# Reviewing a minibinder for a bacterial DUF2007 protein

The binder covers a helical face of the target, a bacterial DUF2007 domain-containing protein, where exposed hydrophobic side chains lie among charged and polar ones. The design has 93 residues and meets this surface with two helices.

Target sequence: MNKKIKELNSDIEALRIREILESNNIPHIIRSFHDSSYDGIFQNQLGWGVLEADEKDVAEILELLKDL

Starting binder sequence: MEEEREEDARDQRIIEALKEILDYLFSKFEAIQEEFRRIAEEVGDPEVTRIAERYLRPRLRPALRLHRRLLRLLRRRRERRRRREEEERRRRQ

Predicted complex (target, then binder):
């Protein structure tokens, strides 16, 4: 079951997190709200995007992200 | 014992330096990216956005490689600490 773990403030932050999770072989989804599907209507209500992953990995991900 | 402590101290110095450098580099990339977005909005031509992306991507790549090096050092430090904690636990039993 995928869970929202963190709101992301920029694509640079997303790239750093992707590197962390990929280097530790953790499956994840980074979803951006700046594509054409979200333009205008949802941009003011949401940040740049979100990090999602399987519930079983949430604790490990949070521990790894402490080093940011 | 002395050799392992020296390795940890050296690794820690490198980790601290890499964190400082990478935090600086990524903050600068974010600032540059924000400026490109501001200019693209002012000009109103999607070609400006494509130019910005083509400019930023190859320059960001070396910083990401350096980030991977930091991650390998952090993983190594974590493994050494876990091993020491296991050895200490066994000695107490």

Each variant is built on the running best and compared with it. All structures and binding effects here come from computation, not measurement.

## Helix 1 and the target's Ile12 and Arg16

For binder Asp23 to Asn, the predicted outcome is essentially no change in affinity. The salt bridge with target Arg16 becomes a hydrogen bond, and binder Arg78 gains a salt bridge with target Asp67. A neutral amide appears to be an adequate partner for Arg16, but the starting design remains the running best.

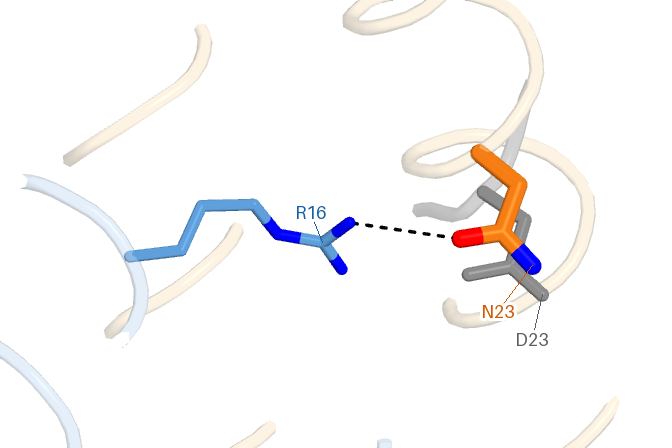
Binder Asp23 to Asn beside target Arg16, with the old side chain gray, the new one orange and target residues blue. The close-ups each come from a single predicted structure, whose polar contacts are dashed; the discussion ignores those that don't recur across predictions.

Judged against the running best, the Lys19 to Phe variant has a looser predicted hold. The lysine only grazes target Asp67, yet without it the binder cannot be placed reliably. An aromatic ring may suit this acidic neighbor poorly, though so faint a contact explains little.

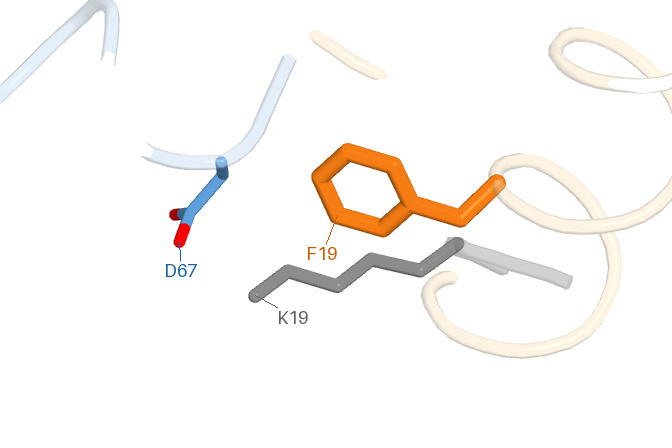
Binder Lys19 to Phe near target Asp67.

With Ala9 to Glu in the binder, the target is expected to find an essentially unchanged partner. Neither side chain makes a lasting contact, which probably explains the tolerance. Binder His67 loses its packing on target Ile20, and the replacement is not kept.

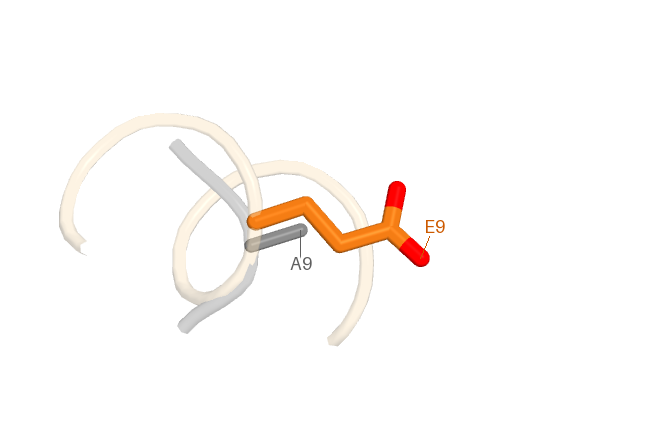
Binder Ala9 to Glu, with the old binder laid onto the new pose and no target residue close enough to draw.

The binder is next changed by Phe26 to Arg, and predicted binding is impaired. The ring rests against target Ile12 and Arg16, while the variant has no dependable pose. Arginine probably gives up hydrophobic cover and brings like charges together.

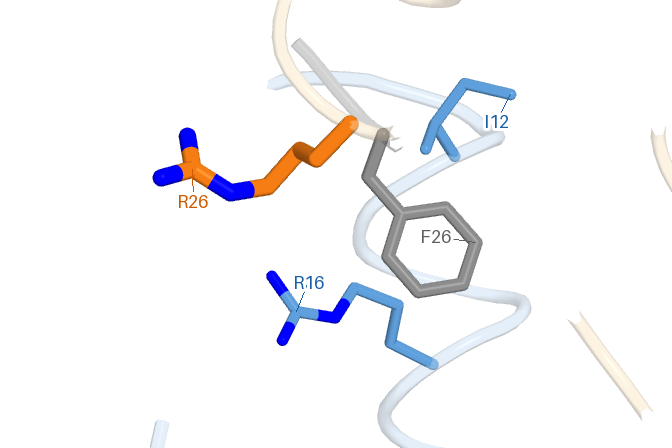
Binder Phe26 to Arg with target Ile12 and Arg16, the variant laid onto the earlier pose.

Carrying Glu30 to Ile, the modelled complex appears more stable than the running best. The glutamate hydrogen-bonds to target Ser10 and leans on Ile12, whereas isoleucine packs against Ser10, Ile12 and Glu13. Binder Phe29 now reaches Ile12 too, and binder Gln33 picks up a hydrogen bond to Ser10. The likely benefit is nonpolar cover for Ile12 and removal of a negative charge near Glu13. This variant becomes the running best.

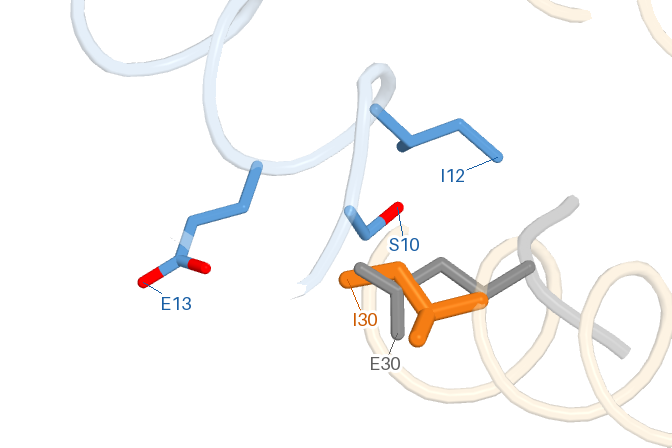
Binder Glu30 to Ile with target Ser10, Ile12 and Glu13.

## Helix 2 and the target's Ile20 and Asn24

Frankly, the Arg78 to Leu variant looks like a step backward in predicted binding. In the running best, the arginine hydrogen-bonds to target Asn24, which a leucine side chain cannot do. The variant's placement is uncertain, so that bond is only a plausible explanation.

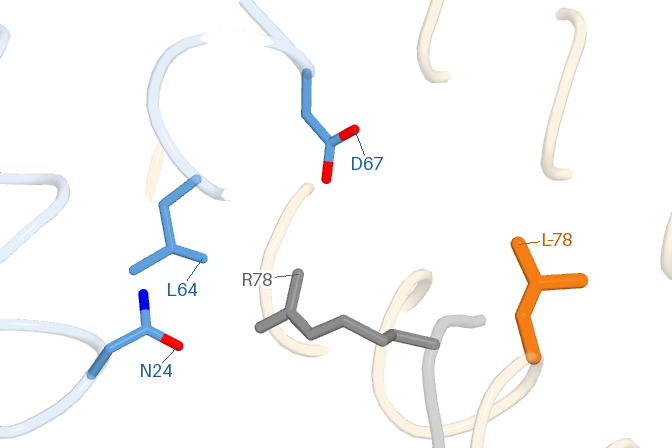
Binder Arg78 to Leu with target Asn24, Leu64 and Asp67, the variant laid onto the earlier pose.

For binder His67 to Tyr, the prediction is a loss of affinity. Histidine lies against target Arg16 and Ile20, and no trustworthy arrangement emerges with tyrosine. The longer aromatic side chain may fit this space badly.

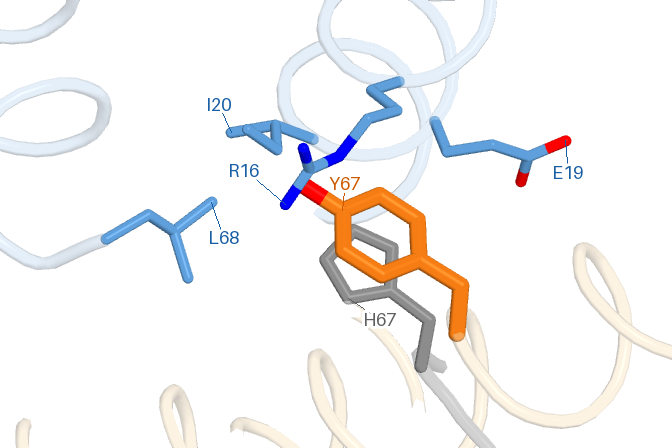
Binder His67 to Tyr with target Arg16, Glu19, Ile20 and Leu68.

Against the same running best, the His67 to Asn variant's computed hold is also looser, and its pose is again unresolved. Asparagine is polar but offers less surface to target Arg16 and Ile20. Since both larger and smaller side chains do worse, histidine's particular size and shape seem to matter.

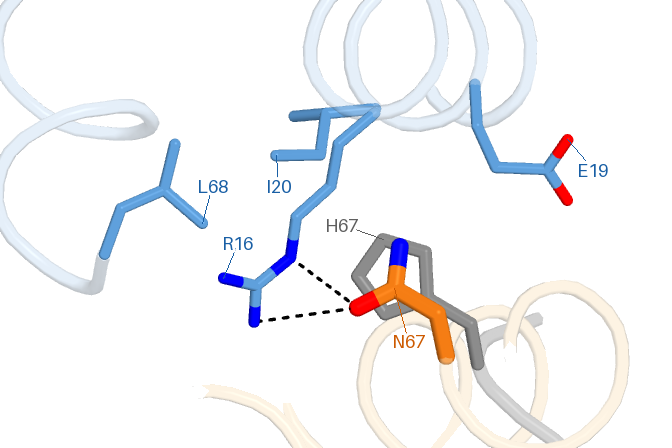
Binder His67 to Asn with target Arg16, Glu19, Ile20 and Leu68.

## The polar residues and aromatic flank of helix 1

If Gln33 to Asn is built into the binder, the target is predicted to find it a looser partner. Glutamine hydrogen-bonds to target Ser10 and Asp11 and touches Ile12. Asparagine keeps the amide but is one methylene shorter and may not reach them, although the variant's pose is too uncertain to confirm this.

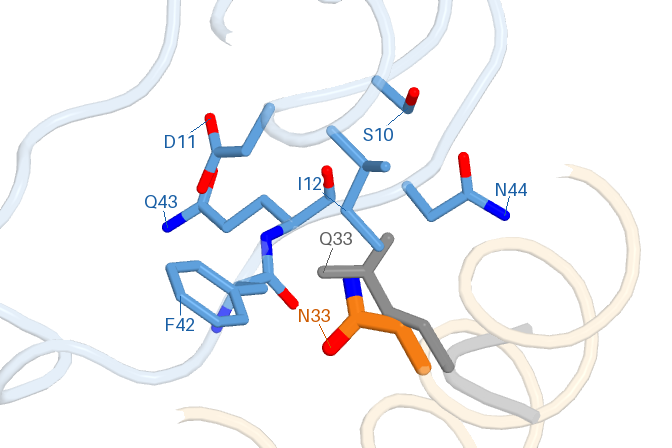
Binder Gln33 to Asn with target Ser10, Asp11, Ile12, Phe42, Gln43 and Asn44.

Changing binder Asp23 to Ser has no net effect on predicted binding. The salt bridge with target Arg16 dwindles to a glancing contact, and binder Phe29 leaves target Ile12. A new salt bridge between binder Lys19 and target Asp67 may compensate. The running best keeps Asp23.

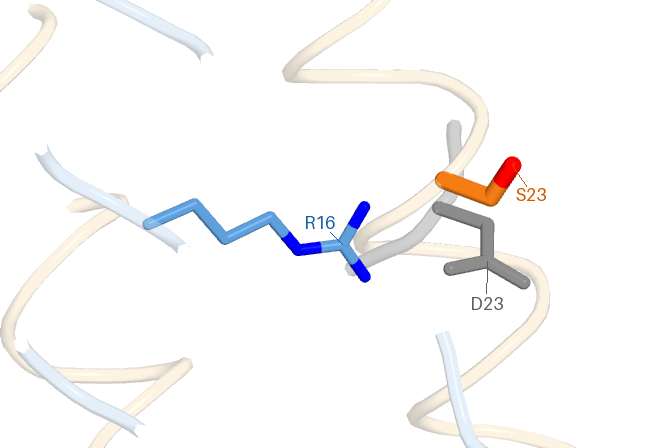
Binder Asp23 to Ser beside target Arg16.

Carrying Asp23 to Asn, now alongside Ile30, the complex is computed to be more stable than the running best. The pose shifts, and asparagine trades the salt bridge for hydrogen bonds to target Arg16 and the backbone of target Asp67. Binder Lys19 also pairs with Asp67. An amide can both donate and accept hydrogen bonds, which may let it link these two parts of the target. The same replacement is neutral in the starting design, so its value seems to depend on context. Asn23 joins Ile30 in the running best.

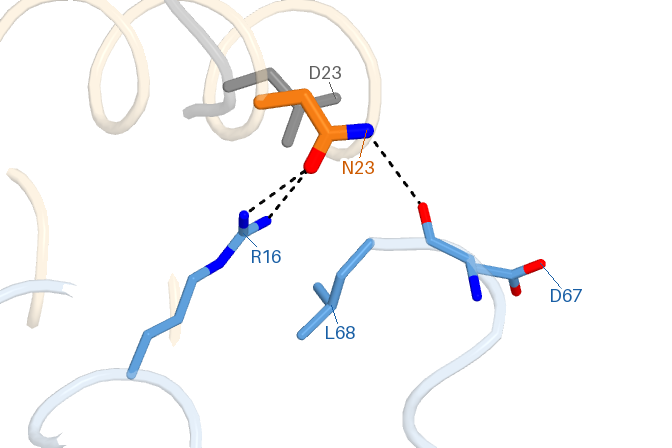
Binder Asp23 to Asn with target Arg16, Asp67 and Leu68.

Plainly put, the Phe29 to Tyr variant looks like a setback for predicted affinity. Either ring packs on target Ile12, but with tyrosine the binder shifts. Binder Lys19, Leu74 and Arg77 gain contacts with target Asp67, while Asn23 loses its bond to that residue's backbone and Ile30 and Gln33 leave target Ser10. The new contacts apparently do not repay those losses.

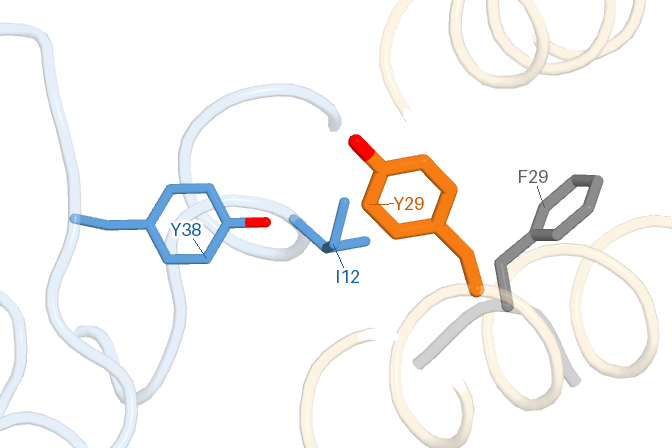
Binder Phe29 to Tyr with target Ile12 and Tyr38.

## The middle of the target helix and its C-terminal neighbors

For His67 to Asn, tried on the binder with Asn23 and Ile30, the predicted outcome is a large loss of affinity. This time the contacts can be read: asparagine hydrogen-bonds to target Arg16 but lacks histidine's packing on Arg16 and Ile20. A hydrogen bond seems a poor substitute for the ring.

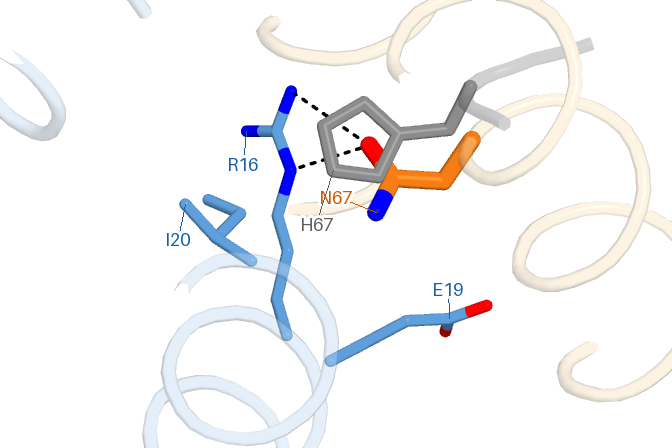
Binder His67 to Asn with target Arg16, Glu19 and Ile20.

Compared with this running best, the Lys19 to Phe variant has a far looser predicted hold. Lysine now forms a salt bridge with target Asp67, which phenylalanine cannot supply. Losing it may contribute, though the variant settles into no reliable pose.

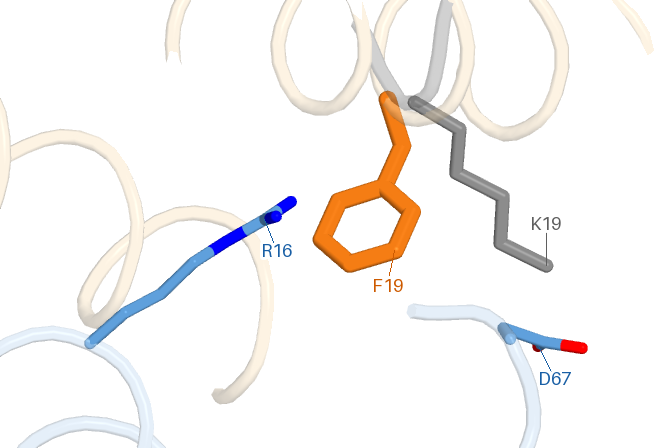
Binder Lys19 to Phe with target Arg16 and Asp67, the variant laid onto the earlier pose.

With Arg75 to Asp in the binder, the target is expected to find a looser partner. Arginine hydrogen-bonds to target Ser23, while the shorter aspartate hardly reaches it. Reversing the charge near an acidic target surface may add to the cost.

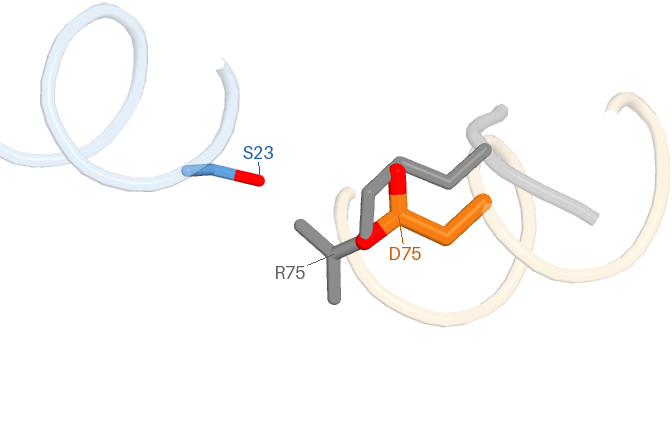
Binder Arg75 to Asp beside target Ser23.

The binder is then changed by Leu71 to Ala, and predicted binding is greatly enhanced. Leucine packs against target Glu19, Ile20 and Ser23, and alanine retains Glu19 and Ile20. Binder Leu64 gains contact with target Leu15. Binder Lys19 exchanges its salt bridge with target Asp67 for a hydrogen bond to the backbone of target Lys66 and packing on Leu68. The smaller side chain may let the helices seat more snugly. Ala71 is carried forward.

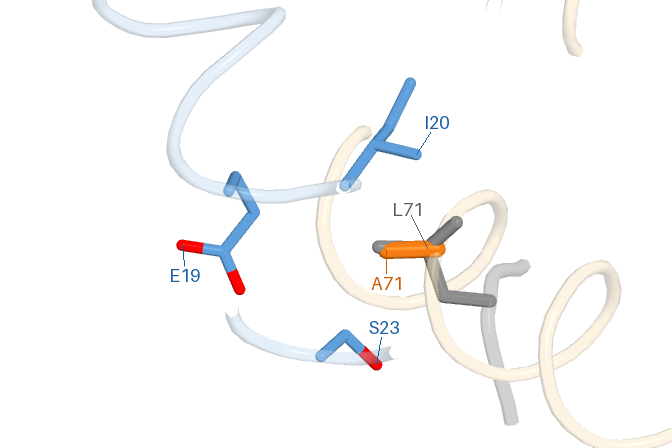
Binder Leu71 to Ala with target Glu19, Ile20 and Ser23.

Carrying Lys19 to Phe on top of Ala71, the modelled complex appears far less stable than the running best. Lysine's hydrogen bond to the target's Lys66 backbone and its packing on Leu68 give way to an undetermined pose. Phenylalanine fares worse whether or not there is a salt bridge to lose, suggesting that this site prefers a flexible chain with a polar tip.

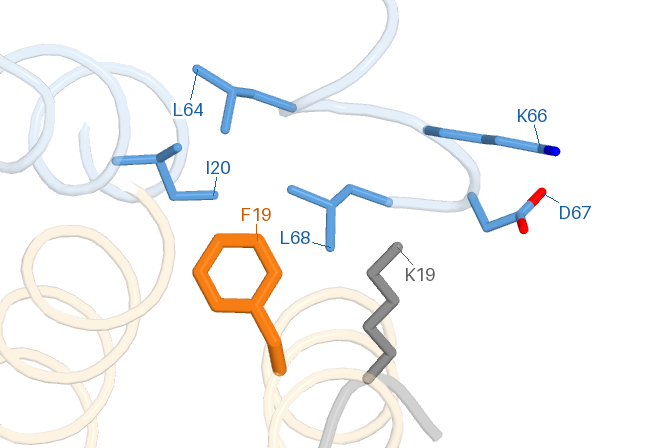
Binder Lys19 to Phe with target Ile20, Leu64, Lys66, Asp67 and Leu68, the variant laid onto the earlier pose.

## The whole interface

The best design overall combines Glu30 to Ile, Asp23 to Asn and Leu71 to Ala. It is predicted to bind far better than the starting design, and its interface is modelled with confidence.

Final binder sequence: MEEEREEDARDQRIIEALKEILNYLFSKFIAIQEEFRRIAEEVGDPEVTRIAERYLRPRLRPALRLHRRLARLLRRRRERRRRREEEERRRRQ

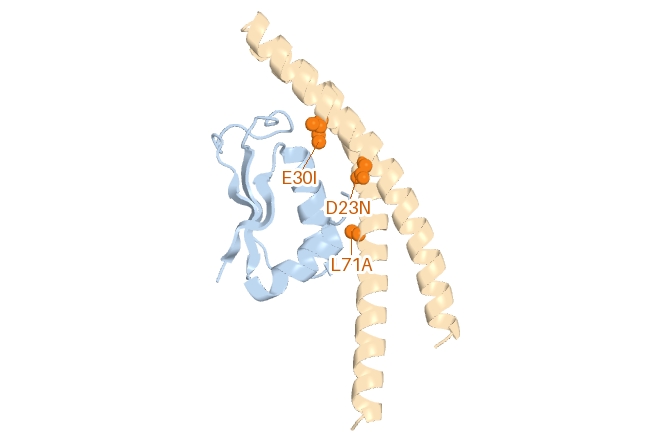
The final complex, with the target pale blue, the binder pale orange and side chains that differ from the start as orange spheres.

The predictions favor hydrophobic cover for target Ile12, supplied by binder Phe26, Ile30 and Leu60, with Gln33 long enough to hydrogen-bond to target Ser10 and Asp11. Along target Arg16, Glu19 and Ile20, they favor histidine at binder position 67 and a small side chain at 71.

At the edges they favor hydrogen-bond donors with enough reach: binder Asn23 between target Arg16 and the Asp67 backbone, Lys19 toward the target's C-terminus, and Arg75 and Arg78 near target Asn24. The final model also shows binder Arg37, Thr49, Ala52, Glu53 and Leu56 around target Phe42, and salt bridges from binder Arg68 to target Glu19 and from Arg78 and Arg81 to target Glu60, though no variant tests these contacts directly.

On the binder, the predictions argue against phenylalanine at 19, arginine at 26, tyrosine at 29, a return to glutamate at 30, a shorter amide at 33, tyrosine or asparagine at 67, leucine's bulk at 71, aspartate at 75 and leucine at 78.